Mutating a helical minibinder against a Bet v I/Major latex protein domain

The target, a Bet v I/Major latex protein domain-containing protein from Hypocreomycetidae: MSVDDLQGRIVLASIRETINAPANEIWPFLSAIGAERILIPGCTRSSILKGHGKDAVRRVYFGDTFFDEKILECDSMTYKLTYEVVEPNSSPATGVLAAAQLHPSESDGTTIITWVSGANTVPYEYKAVLEEQALGFCKGQVESLRRLTTSTK

The starting binder, 63 residues long: SEEELEEERRRLLAELRRYARAMRRAFENDDASPEDRAALIAFFFSILSELRRVYDELRRRRR

Folding the sequences together gives this model.
Amino acid sequence: MSVDDLQGRIVLASIRETINAPANEIWPFLSAIGAERILIPGCTRSSILKGHGKDAVRRVYFGDTFFDEKILECDSMTYKLTYEVVEPNSSPATGVLAAAQLHPSESDGTTIITWVSGANTVPYEYKAVLEEQALGFCKGQVESLRRLTTSTK
Amino acid sequence: SEEELEEERRRLLAELRRYARAMRRAFENDDASPEDRAALIAFFFSILSELRRVYDELRRRRR
Repeated sequence: MSVDDLQGRIVLASIRETINAPANEIWPFLSAIGAERILIPGCTRSSILKGHGKDAVRRVYFGDTFFDEKILECDSMTYKLTYEVVEPNSSPATGVLAAAQLHPSESDGTTIITWVSGANTVPYEYKAVLEEQALGFCKGQVESLRRLTTSTK
Repeated sequence: SEEELEEERRRLLAELRRYARAMRRAFENDDASPEDRAALIAFFFSILSELRRVYDELRRRRR
């Protein structure tokens, strides 16, 4: 279970889902830092502010609103992407971090993806709505990955 | 005023809850278009951004 990646943060979402594609076909889309328009639901624009891979900072836009995210892990050996929201932060939650990991199944060409999201502080009145948003966001990204890896053969 | 900020905070939170529910339903409904999903998400984050500004101002006034 990947909630340990949150390092004691308040959990906003934790999902485990199956993608009917091999992990080596999913990973290029999950790890394409700077190309988030194809992955993140509602993303209208994204760019790399600096770096590439681990320690890169990406800017992800939703209309005129954006979040800057630092990539903490981008490891193709373990299929793990970890990232955190840095300032400026458009959310009232602080210390937001997420982690996704692919767990391949060699026997049937499928992959289990785990995705967690959490925050150091969440104002009490906002916890339920931020949980709902985070859950939809994680599921929406998984759906993007499913669409992007659908075989045409 | 601080009272106006608190009222705006409550209003924005109510809107945020409405859009969060609409967004979740749109992801669960295969008939929802990609454009509709994108618009809901953009509206959600625009409200979230304004809410952060209101939060920051309230904290500033209460220091």

The binder began with two helices laid against the target. Helix 1 followed the target helix bearing E125, Y126, V129, E132 and Q133. Helix 2 shared part of that surface and also reached the target's P41 and G42, its strand residues F62, T65 and F67, and its N89 to P92 loop.

Every structure and every verdict on binding here came from computation, with nothing measured. Each round mutated the best design so far, called the reference, and was compared with it. Mutated positions always belong to the binder.

1. R to K at position 52. This helix 2 arginine lay against the target's S90 and S91 and hydrogen bonded to the backbone of N89 and S91. The mutation was predicted to be helpful, and it entered the reference. Lysine kept the N89 bond, lost the S91 bond, and rested along the loop from N89 to P92. Its slimmer tip may have fitted that loop more easily.

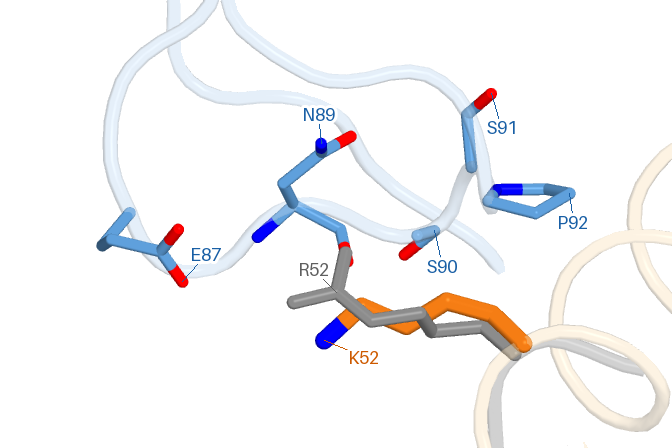
R to K at position 52 beside target N89 to P92, with the old side chain gray, the new one orange and target residues blue. The close-ups each come from a single predicted structure, whose polar contacts are dashed; a bond that most other predictions lack is treated as absent in the text.

2. R to F at position 9, with L to I at position 48. R9 formed a salt bridge with the target's E125, while L48 touched its S91, P92 and L130. The pair ranked far lower, and the binder could not be placed reliably. Losing the salt bridge or branching the side chain near the backbone at 48 could each have been responsible.

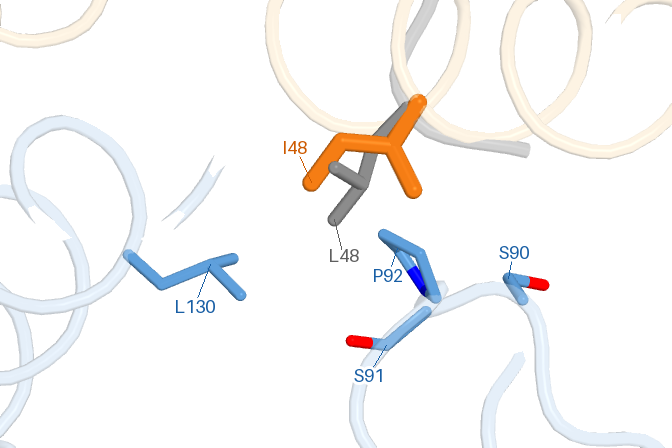
L to I at position 48, with target S90, S91, P92 and L130.

3. R to N at position 17. The arginine, on helix 1, hydrogen bonded to the backbone of the target's E125 and covered V129. This variant was predicted to bind worse. Asparagine only grazed V129 and was probably too short to do either job. A contact gained between binder Y55 and target Y126 did not compensate.

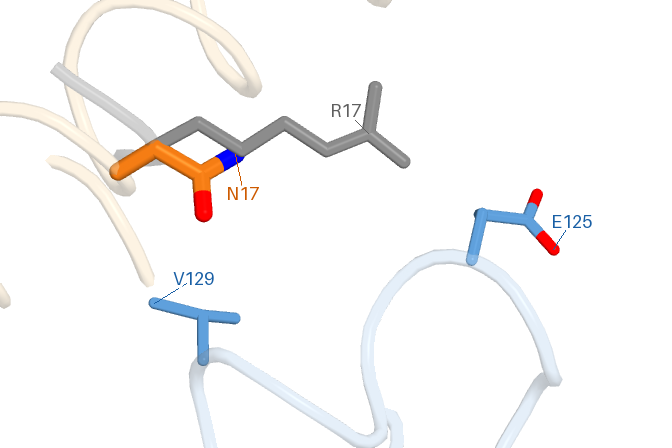
R to N at position 17, with target E125 and V129.

4. L to H at position 16, with R to E at position 24. L16 sat against the target's V129, and R24 brushed its E132, L135 and G136. Together the mutations were predicted to be very harmful, leaving no trustworthy model of the complex. A polar ring at a hydrophobic contact and an acid near E132 were both plausible causes.

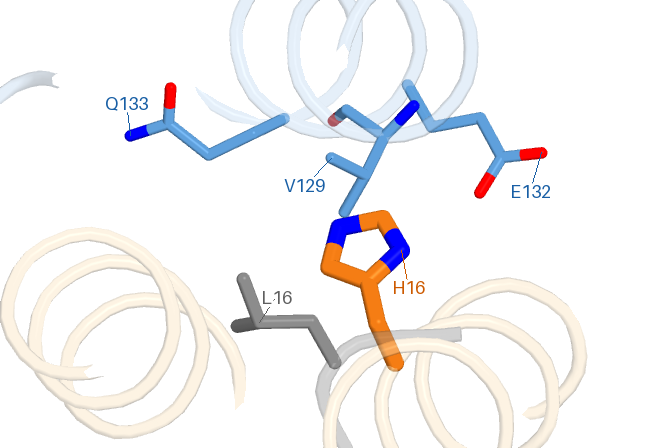
L to H at position 16, with target V129, E132 and Q133.

5. R to Y at position 9. This time the arginine paired with the target's E125 was replaced alone. The design ranked lower, even though tyrosine hydrogen bonded to E125 and touched Y126 as well. A neutral ring seemed a poor substitute for the charge pair, which also fitted round 2.

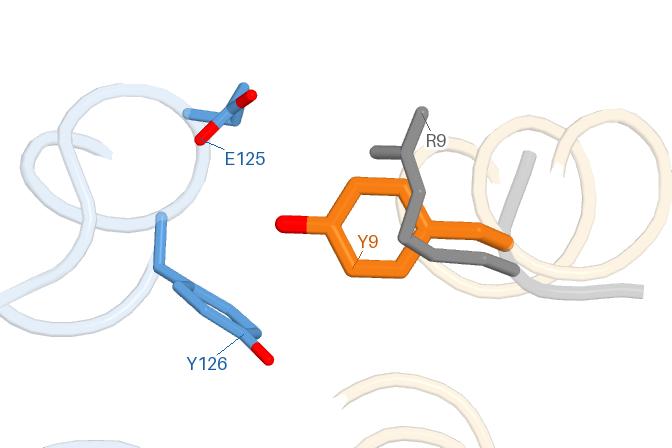
R to Y at position 9, with target E125 and Y126.

6. S to G at position 49. The serine made only glancing contact with the target's T65 and S90. The swap was predicted to be harmless but brought no gain, so the reference stood. Glycine still skimmed S90, and the hydroxyl had apparently contributed little.

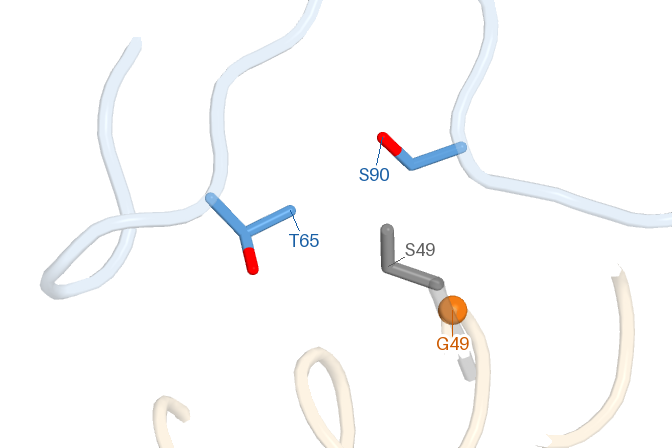
S to G at position 49, with target T65 and S90.

7. L to E at position 51. This helix 2 leucine leaned on the target's Y126. Predicted binding was far worse, and no dependable pose emerged. Putting a carboxylate against an aromatic ring, next to the acidic E125, probably spoiled a hydrophobic contact.

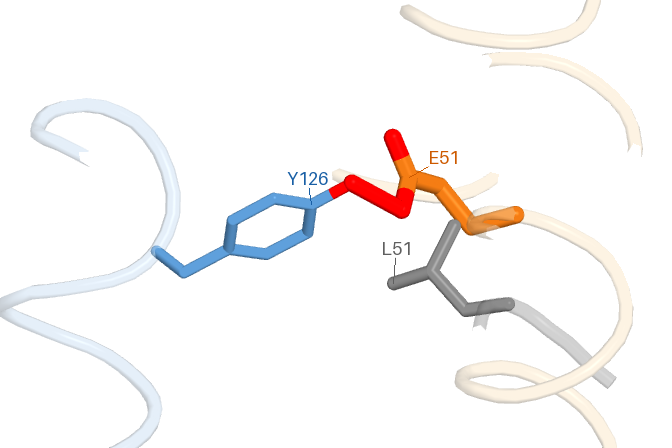
L to E at position 51, with target Y126.

8. E to N at position 28, with F to Y at position 45. E28 had no consistent contact with the target, whereas F45 nestled among its F62, T65, F67 and Q133. The double mutant ranked far lower. N28 stayed clear of the target, and Y45 kept the old neighbors while adding F137 and a hydrogen bond to Q133. Those contacts did not explain the drop. Burying a hydroxyl among aromatic rings may have been costly, but it was never tested alone.

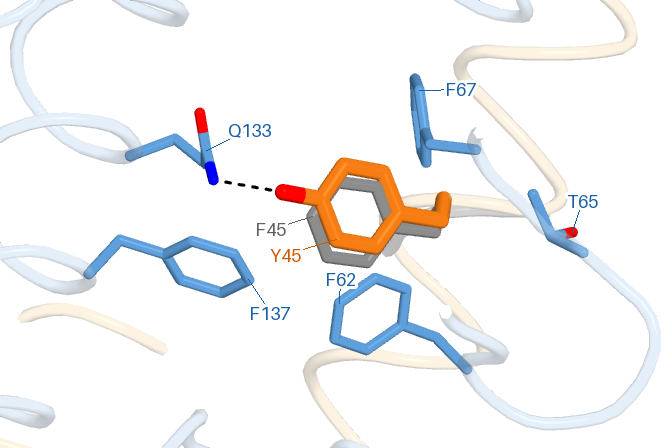
F to Y at position 45, with target F62, T65, F67, Q133 and F137.

9. A to N at position 20. The alanine lay just within reach of the target's V129 and E132. The mutation was predicted to be harmful. Asparagine bonded to the V129 backbone and touched E132, and binder Y55 gained contacts, but binder L13 and R17 let go of E125, and F27 left the target's P41. The extra bulk may have nudged helix 1 out of place.

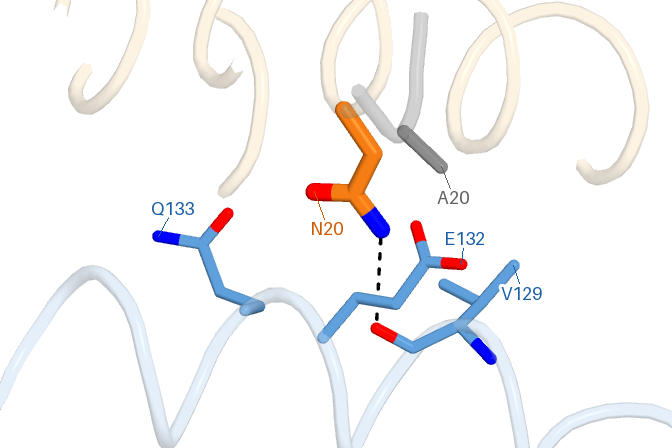
A to N at position 20, with target V129, E132 and Q133.

10. I to T at position 41. The isoleucine, on helix 2, met the target's P41, G42 and F62. With threonine the design was predicted to bind better, and it became the reference. The new residue kept G42 and F62 and traded P41 for F137. On helix 1, M23 reached the target's F137, A20 its E132 and R24 its G136, while R17, F44 and F45 each gave up a contact. A smaller side chain perhaps let the helices settle differently.

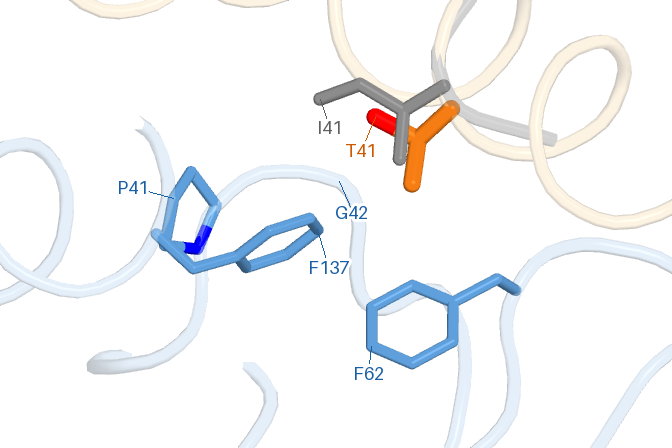
I to T at position 41, with target P41, G42, F62 and F137.

11. R to V at position 24. The arginine now lay over the target's L135 and G136, close to the like charge of K139. Valine ranked higher and was carried forward. It touched only G136, and binder A20 lost E132. Removing the repulsion was a likely benefit, and a compact nonpolar group suits the flat surface over a glycine.

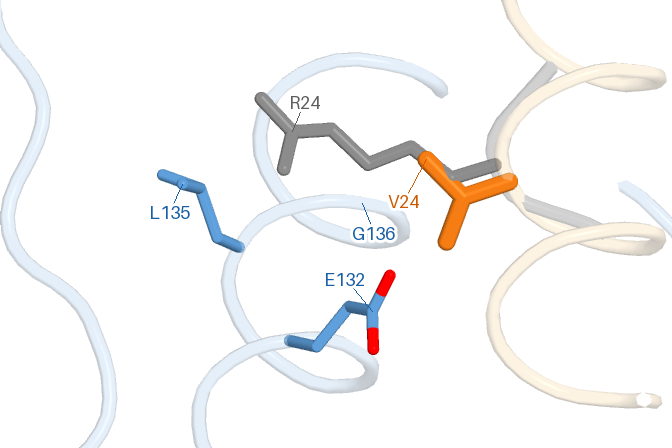
R to V at position 24, with target E132, L135 and G136.

12. Y to W at position 55. The tyrosine rested on the target's P123 and Y126. This mutation was predicted to be strongly harmful. Tryptophan kept both partners and added P92, so the contacts offered no explanation, though the larger ring may have fitted awkwardly.

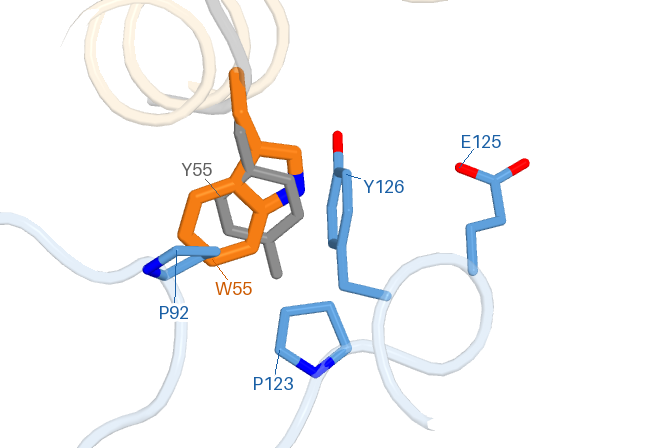
Y to W at position 55, with target P92, P123, E125 and Y126.

13. T to I at position 41. The threonine was touching the target's G42 and F62, and this mutation restored the starting residue. It ranked far lower. Isoleucine regained the target's P41, and some contacts appeared elsewhere, but binder M23 and F27 lost F137 and V24 lost G136. As in round 10, the smaller residue seemed to help helix 1 seat itself.

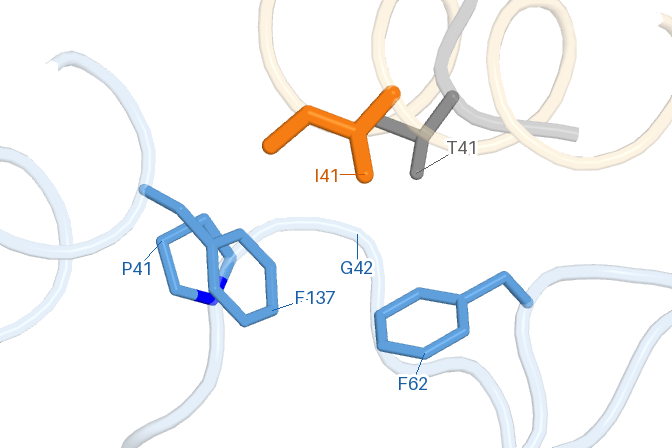
T to I at position 41, with target P41, G42, F62 and F137.

14. F to H at position 27. Near the end of helix 1, this ring covered the target's P41, G136 and F137. The variant was predicted to bind much worse. Histidine left all of them for K139, and binder V24 came off G136. That patch appeared to need a properly hydrophobic ring.

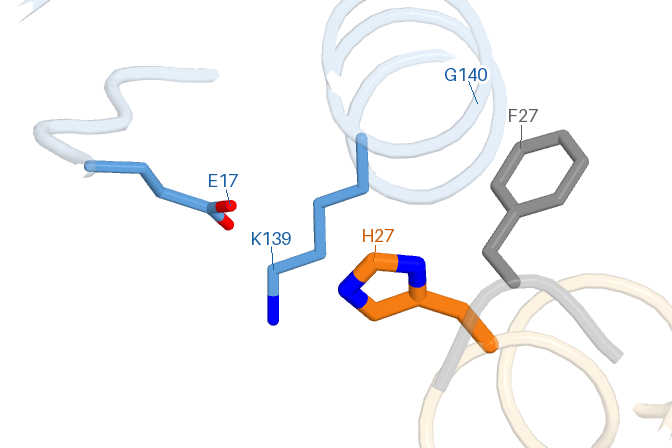
F to H at position 27, with the old binder overlaid on the new pose and target E17, K139 and G140 drawn.

15. R to P at position 37, with A to E at position 38. R37 sat near the target's similarly charged R147, and A38 lightly touched its G42 and T44. The combination ranked far lower. Proline skimmed G42, while glutamate pressed against G42 and T44. Proline may have distorted helix 2, or glutamate may have crowded the surface; the round could not separate them.

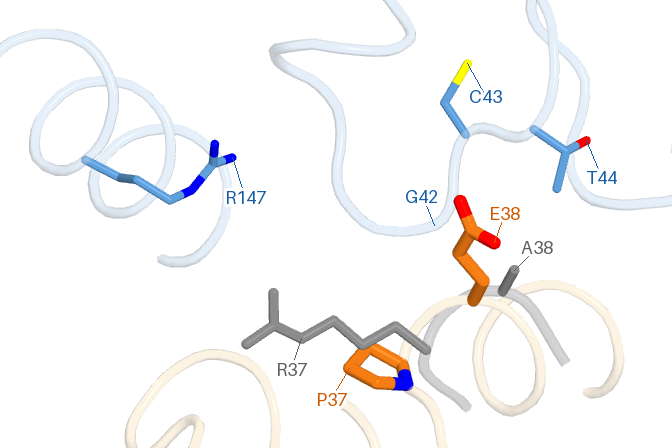
A to E at position 38 and R to P at position 37, with target G42, C43, T44 and R147.

16. S to N at position 46. The serine only just reached the target's T65. The design ranked about level with the reference and was not kept. Asparagine hydrogen bonded to T65, and binder L13 picked up E125. A bond at the interface edge may be worth little more than the bonds to water it replaces.

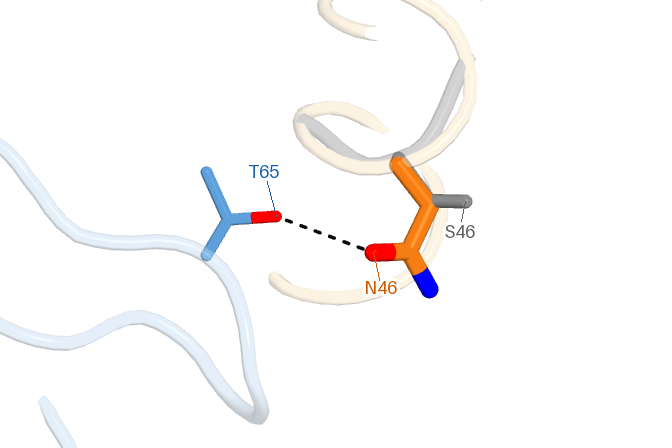
S to N at position 46, with target T65.

17. L to I at position 13, with F to Y at position 44. L13 grazed the target's E125 and V129, and F44 lay against its Q133. The pair was predicted to be helpful, and both joined the reference. Isoleucine sat more firmly on E125, while tyrosine reached V129 and hydrogen bonded to Q133. Binder R9, L16 and F45 also gained contacts, though M23 lost Q133. Closer packing and the new bond could both have contributed, and neither mutation was tested alone.

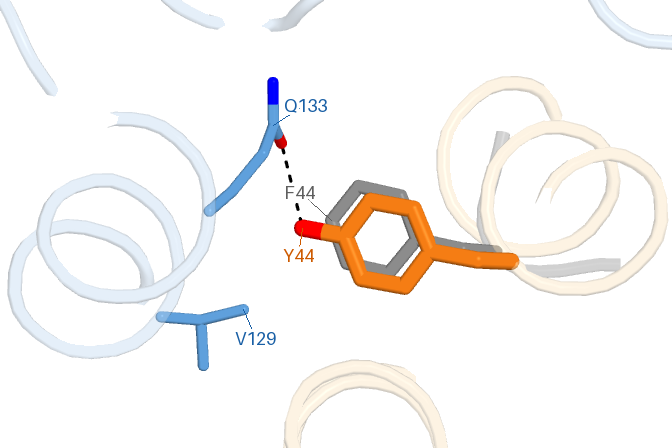
F to Y at position 44, with target V129 and Q133.

18. Y to W at position 55. In the updated reference, this tyrosine touched the target's P92 and P123 and hydrogen bonded to E125. Tryptophan was again predicted to bind worse, though by less than in round 12. It kept the prolines but lost the bond, and binder R9 and I13 lost packing against E125. Since round 12 had no such bond to lose, ring size or shape was the likelier common cause.

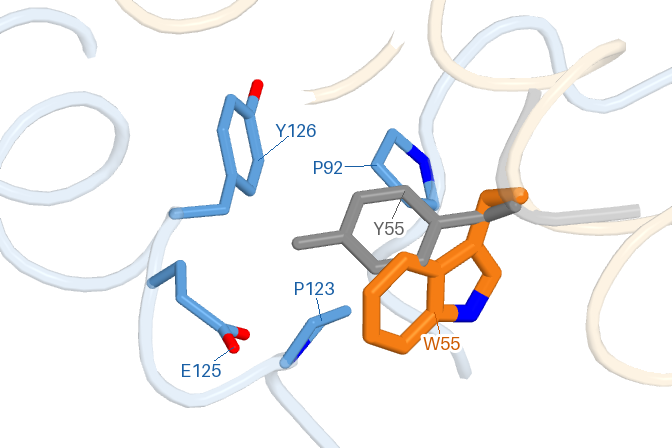
Y to W at position 55, with target P92, P123, E125 and Y126.

19. R to T at position 37. The arginine was still close to the target's R147. The mutation was predicted to be harmless, with no real gain, and the reference stayed. Threonine removed the like-charge pairing and just brushed G42, suggesting that this repulsion mattered little and that losing arginine did not itself explain round 15.

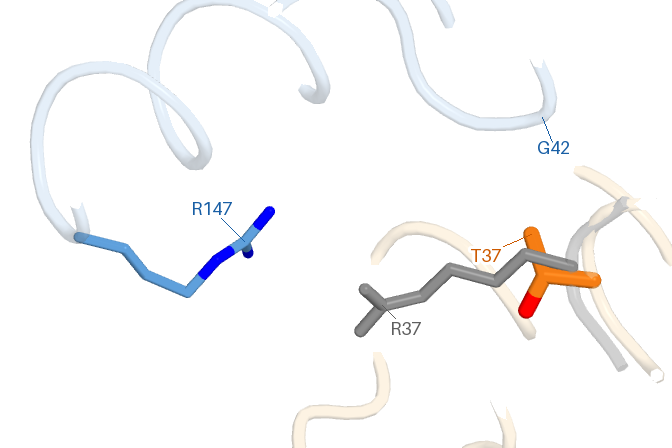
R to T at position 37, with target G42 and R147.

The best design was the one from round 17, carrying I13, V24, T41, Y44 and K52. It ranked far higher than the start, and its interface was predicted with confidence.

Its sequence: SEEELEEERRRLIAELRRYARAMVRAFENDDASPEDRAALTAFYFSILSELKRVYDELRRRRR

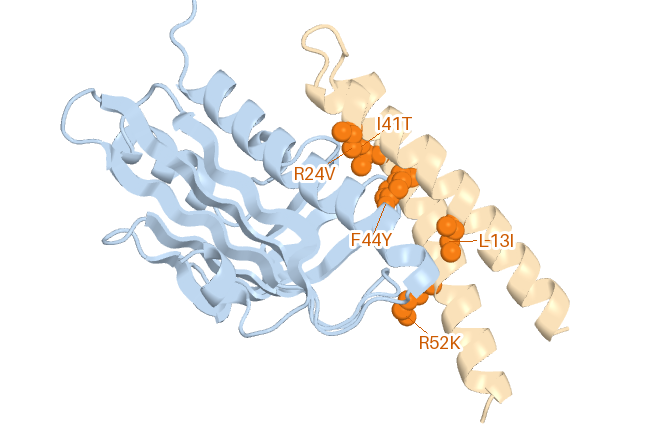
The whole final complex, with the target pale blue, the binder pale orange and side chains that differ from the start shown as orange spheres.

The predictions favored hydrophobic cover across the middle of this site. Binder F27 lay on the target's P41, G136 and F137, and L51 on its P92 and Y126; polar replacements at either position ranked far lower. Binder F45 filled the target's F62, F67 and F137 patch, L16 met Y126 and L48 met the P92 loop, although these were only mutated in pairs. Compact residues were preferred where the chains came close: alanine at 20, valine at 24 and threonine at 41.

Around that core, the predictions favored arginine at 9 for the target's E125, a long side chain at 17 over V129, lysine at 52 along the N89 to P92 loop, and tyrosine at 55 by P123. Tyrosine at 44, bonded to the target's Q133, was favored together with isoleucine at 13. Binder positions 37, 46 and 49 tolerated the single mutations tried. The things to avoid were an aromatic ring in place of the charge at 9, extra bulk at 20, 41 or 55, and probably a positive charge at 24 near the target's K139. An added hydrogen bond was not enough by itself to improve predicted binding.